Nanobody design against a Tox-MPTase4 domain-containing protein

The target is a Tox-MPTase4 domain-containing protein from Chryseobacterium sp. FH2.

Target sequence, possibly a single domain: MFLRDDATELTIQHEMWHIDDFKKLGFTEYHNTPNWQLEELVWERVWKQKHRWTQEEILESYKYYLTECRKQGGIPKLVEELEKTIK

Starting nanobody, numbered sequentially along the chain: QVQLQESGGGLVQPGGSLRLSCSASGSLSGFLAVGWYRQALGKQRELVANIDFFEGTIYIDSVKGRFTISRDNAKNMVYLQMNSLKPEDTAVYFCNALDLEDYGDGRLVAYWGQGTQVTVSS

All structures and binding outcomes here are computed predictions, not laboratory measurements.

1. The binder's Phe31 (CDR1) grazes the target's Trp47, and its Leu98 (CDR3) rests against the target's Glu81. What do F31I and L98D do together?

Prediction: Binding is greatly reduced, with no reliable docking position. Aspartate may be repelled by Glu81, though the two swaps cannot be judged separately. The starting design stays.

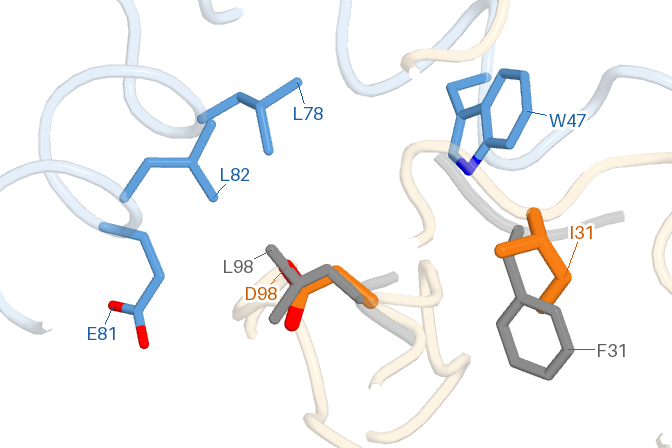
F31I and L98D overlaid on the earlier pose near Trp47 and Glu81, with old side chains gray, new ones orange and target residues blue. Throughout, dashed lines are the polar contacts of just the one model drawn; the text goes by what most predictions agree on, which may be fewer bonds.

2. In CDR2, the binder's Phe53 nestles against the target's Trp43, Trp47, Ile58 and Tyr62. How does F53Q fare?

Prediction: Binding falls sharply, and the model cannot place the nanobody with confidence. Glutamine probably lacks the broad ring face that suits this largely aromatic patch. The swap is dropped.

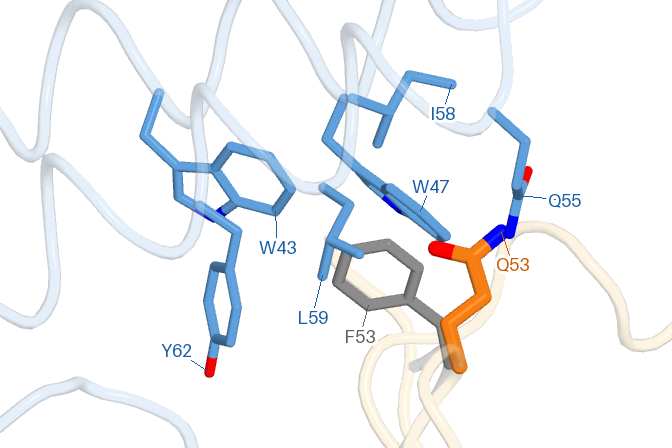
F53Q overlaid on the earlier pose beside the target's Trp43, Trp47, Ile58 and Tyr62.

3. The binder's Asp52 (CDR2) and Glu101 (CDR3) only brush the target's Leu78 and Lys48, respectively. What follows from D52F with E101Q?

Prediction: The pair greatly reduces binding and leaves the pose uncertain, so neither is kept. Such faint contacts do not explain the loss.

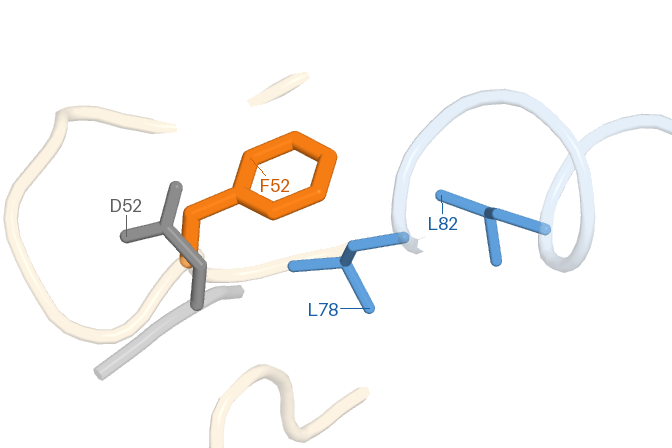
D52F near the target's Leu78 and Leu82.

4. Ala33 in the binder's CDR1 sits against the target's Leu78, while Asp99 in CDR3 hydrogen-bonds to the target's Trp47. What is the effect of A33P with D99E?

Prediction: No dependable complex emerges, and binding is much reduced. Proline could distort the backbone, or the longer glutamate could misalign the hydrogen bond. Both swaps are discarded.

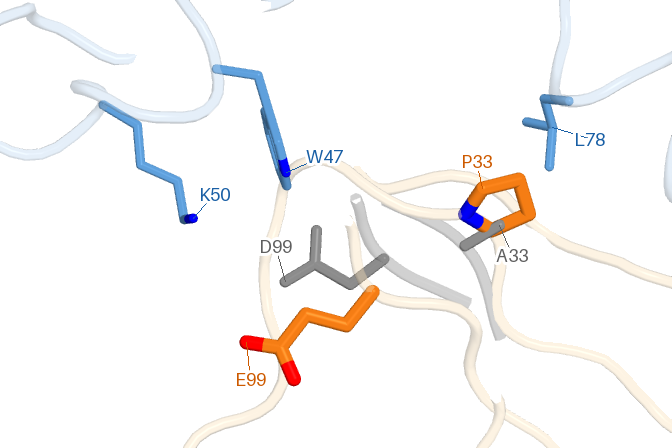
A33P and D99E overlaid on the earlier pose near the target's Trp47 and Leu78.

5. The binder's Leu32, in CDR1, leans on the target's Trp47. What happens with L32D?

Prediction: Binding drops steeply, with no trustworthy pose. A charged group is probably a poor substitute for a hydrophobic one against the tryptophan ring. Leucine stays.

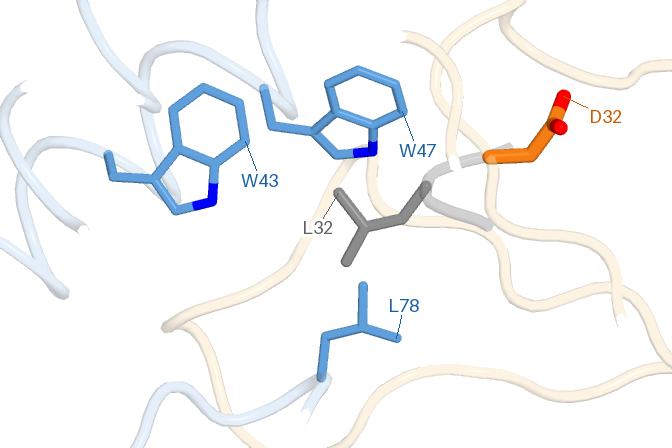
L32D overlaid on the earlier pose beside the target's Trp43, Trp47 and Leu78.

6. The binder's Ile58, in CDR2, makes glancing contact with the target's Leu82. How does I58Y compare with the best design so far?

Prediction: Binding is greatly reduced and the placement is unreliable, so the swap is dropped. Tyrosine may be too bulky here, but the slight original contact offers little explanation.

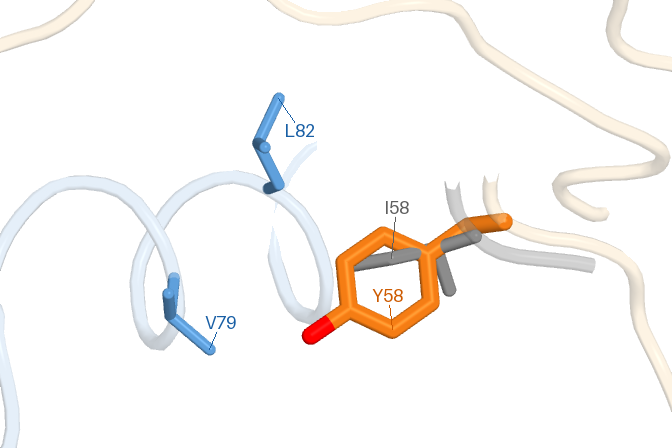
I58Y near the target's Val79 and Leu82.

7. The binder's Asp99 forms a hydrogen bond from CDR3 to the target's Trp47. What does D99L do?

Prediction: A large reduction in binding follows, with no settled pose. Leucine's side chain cannot accept a hydrogen bond, which suggests that this polar link matters. Aspartate is retained.

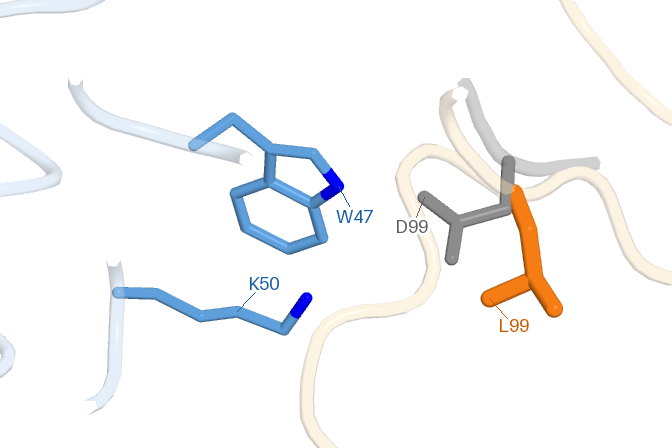
D99L overlaid on the earlier pose near the target's Trp47 and Lys50.

8. The binder's Leu32 touches the target's Trp47, and the backbone of its Gly106 (CDR3) hydrogen-bonds to the target's Lys77. What comes of combining L32D and G106A?

Prediction: Binding is again far weaker, and the docking is uncertain. L32D did as much alone, so this design says little about alanine at 106. Neither swap is kept.

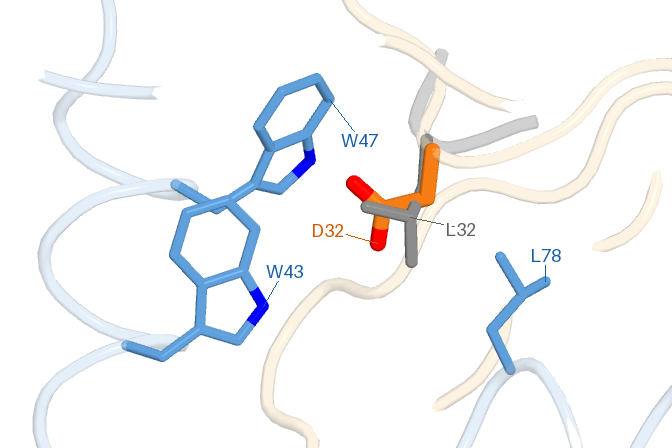
L32D overlaid on the earlier pose among the target's Trp43, Trp47 and Leu78.

9. In the binder's CDR2, Asn50 lies against the target's Leu82, which the binder's Ile58 just reaches. How do N50Y and I58V fare together?

Prediction: Binding is reduced, and both swaps are set aside. Tyr50 still meets Leu82 and Val58 contacts the target's Ile86, but the binder's framework Leu47 loses its contact with Leu82. That loss may outweigh the gain, though neither swap can be singled out.

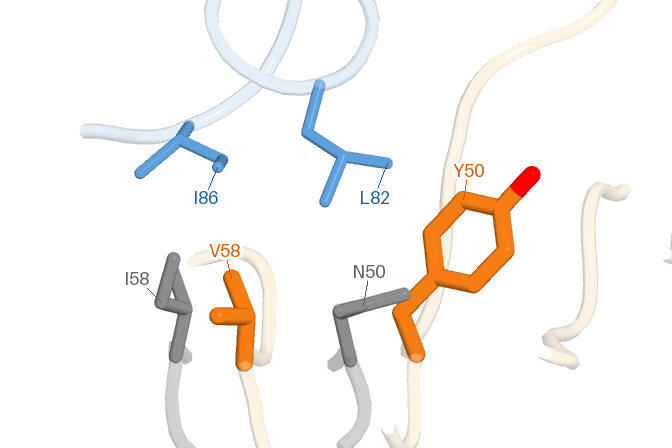
N50Y and I58V beside the target's Leu82 and Ile86.

10. The binder's Phe53 covers the target's Trp43, Trp47, Ile58 and Tyr62, while its CDR2 neighbor Phe54 meets Leu59 and Tyr62. What do F53S and F54L do?

Prediction: The design shows greatly reduced binding and no convincing pose, and is discarded. Removing both rings probably strips away much of the hydrophobic contact, although the share due to F54L is unknown.

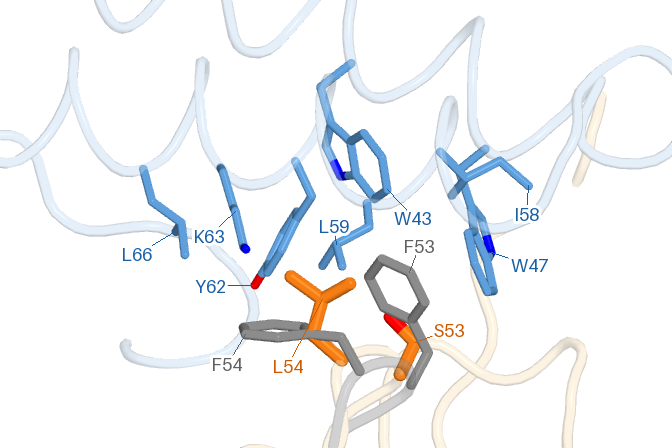
F53S and F54L overlaid on the earlier pose near the target's Trp43, Trp47, Leu59 and Tyr62.

11. In the binder's CDR3, Asp102 skims the target's Lys48, and Gly106 makes its backbone hydrogen bond to the target's Lys77. What results from D102N with G106N?

Prediction: Binding declines heavily and the pose is unresolved, so both swaps are dropped. Losing a negative charge near Lys48 might contribute, but the contacts do not settle the cause.

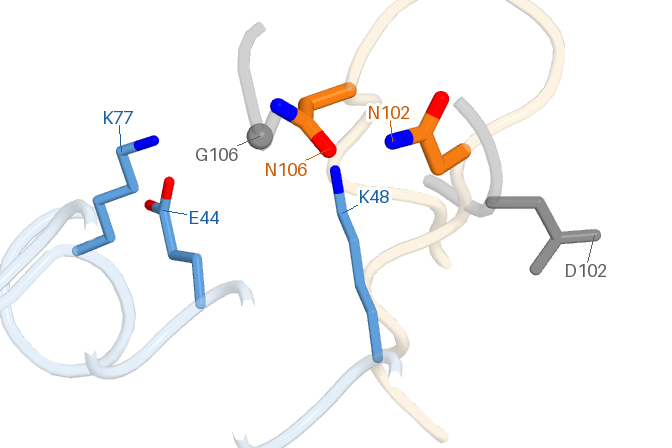
D102N and G106N overlaid on the earlier pose near the target's Glu44, Lys48 and Lys77.

12. Gly30 in the binder's CDR1 lightly touches the target's Trp47 and Lys50. How does G30T affect binding?

Prediction: It is much reduced, with no credible placement. Branched threonine may crowd the target or disfavor a backbone bend that glycine allows. Glycine stays.

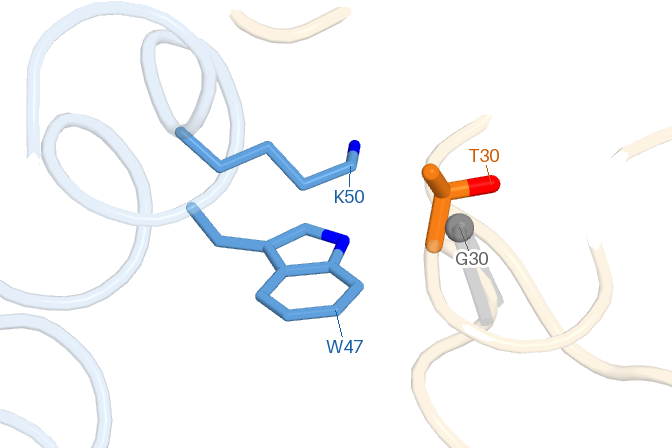
G30T overlaid on the earlier pose beside the target's Trp47 and Lys50.

13. The binder's Phe53 rests on the target's Trp43, Trp47, Ile58 and Tyr62. What happens with F53Y?

Prediction: Binding is improved, making this the best design so far. Tyr53 keeps contact with Trp47 and both touches and hydrogen-bonds to the target's Gln55, while the binder's Phe54 takes over the contacts with the target's Trp43 and Ile58. Tyrosine probably suits this spot because it adds a hydroxyl while keeping the ring that glutamine and serine lack.

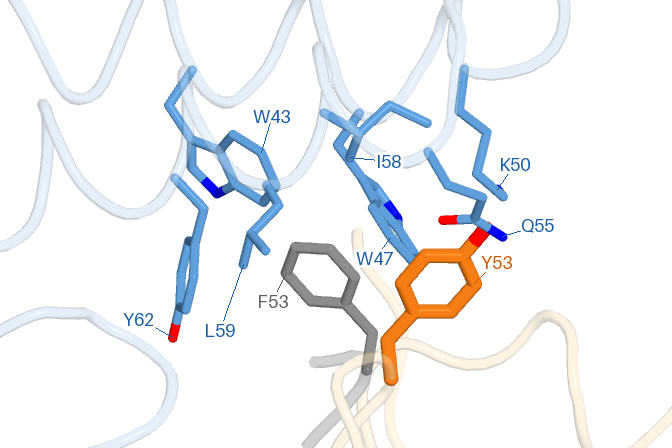
F53Y among the target's Trp43, Trp47, Gln55, Ile58 and Tyr62.

14. In the binder now carrying F53Y, Leu98 contacts the target's Glu81, and the Gly106 backbone bonds to the target's Lys77. What do L98Y and G106Y do together?

Prediction: The pair improves binding, and both swaps join the best design so far. Tyr98 spans the target's Leu78, Glu81 and Leu82. Tyr106 keeps the Lys77 bond and lies against the target's Glu44 and Lys48. Elsewhere, the binder's Gly30 and Leu100 gain backbone hydrogen bonds to Lys50 and Lys48, respectively, and its Leu108 reaches Leu78. The rings probably cover more of the target's helices, but neither can be credited alone.

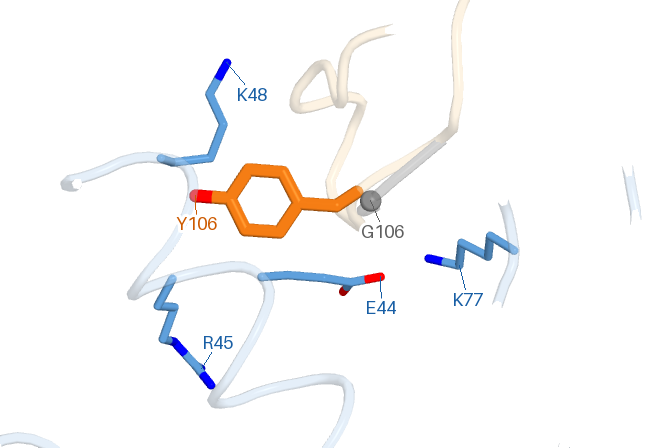
G106Y beside the target's Glu44, Arg45, Lys48 and Lys77.

15. In the best design so far, Asp99 hydrogen-bonds to the target's Trp47. The binder's neighboring Leu100 touches Glu44 and Trp47 and makes a backbone hydrogen bond to Lys48. How do D99V and L100K fare?

Prediction: Binding is greatly reduced, leaving no reliable pose, and neither swap is kept. Valine, like leucine before it, cannot replace aspartate's hydrogen bond. Lysine may also be unwelcome near the target's Lys48, but its effect is not isolated.

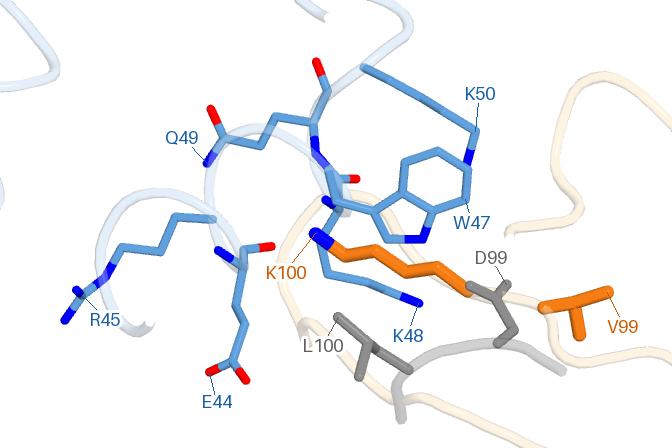
D99V and L100K overlaid on the earlier pose near the target's Glu44, Trp47 and Lys48.

16. The binder's Leu32 now touches the target's Trp47 and Leu78. What is the effect of L32F?

Prediction: Binding is sharply reduced, and leucine is retained. Phe32 keeps both contacts and adds the target's Trp43 and Tyr62. However, backbone hydrogen bonds are lost between the binder's Gly30 and the target's Lys50, and between the binder's Leu47 and the target's Thr85. The larger ring may shift the nanobody out of its fit, so added contacts need not mean a better design.

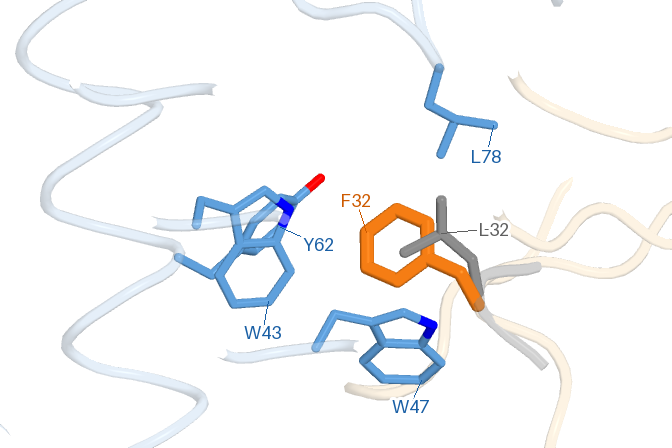
L32F among the target's Trp43, Trp47, Tyr62 and Leu78.

The best design overall is design 14, which carries F53Y, L98Y and G106Y. Its modelled interface is confident, and its predicted binding is greatly improved over the start.

Final sequence: QVQLQESGGGLVQPGGSLRLSCSASGSLSGFLAVGWYRQALGKQRELVANIDYFEGTIYIDSVKGRFTISRDNAKNMVYLQMNSLKPEDTAVYFCNAYDLEDYGDYRLVAYWGQGTQVTVSS

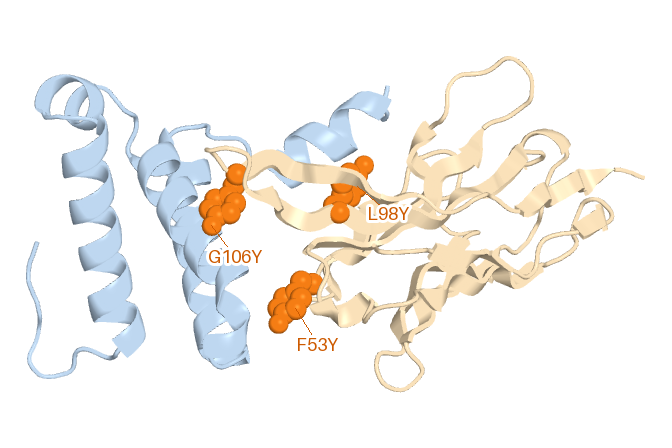
The whole final complex, with the target pale blue, the binder pale orange and side chains that differ from the start as orange spheres.

The predictions favor a binder that closely surrounds the target's Trp47, with a medium-sized hydrophobic side chain at binder position 32, aspartate at 99 for the hydrogen bond and glycine at 30. The binder's Leu100 also lies here, though it was never changed alone. Aromatic rings at binder positions 53 and 54 cover the neighboring hydrophobic patch, with tyrosine preferred at 53, where it reaches the target's Gln55.

Along the target's stretch from Lys77 to Ile86, the modelled interface rests on the binder's Ala33, Leu47, Asn50, Tyr98 and Leu108. Tyrosines at 98 and 106 are favored as a pair, the latter bridging to the target's Glu44 and Lys48.

The predictions argue against aspartate or phenylalanine at binder position 32, losing the ring at 53, a nonpolar side chain at 99, threonine at 30 and tyrosine at 58. The last two show that even positions with little target contact can be costly to change.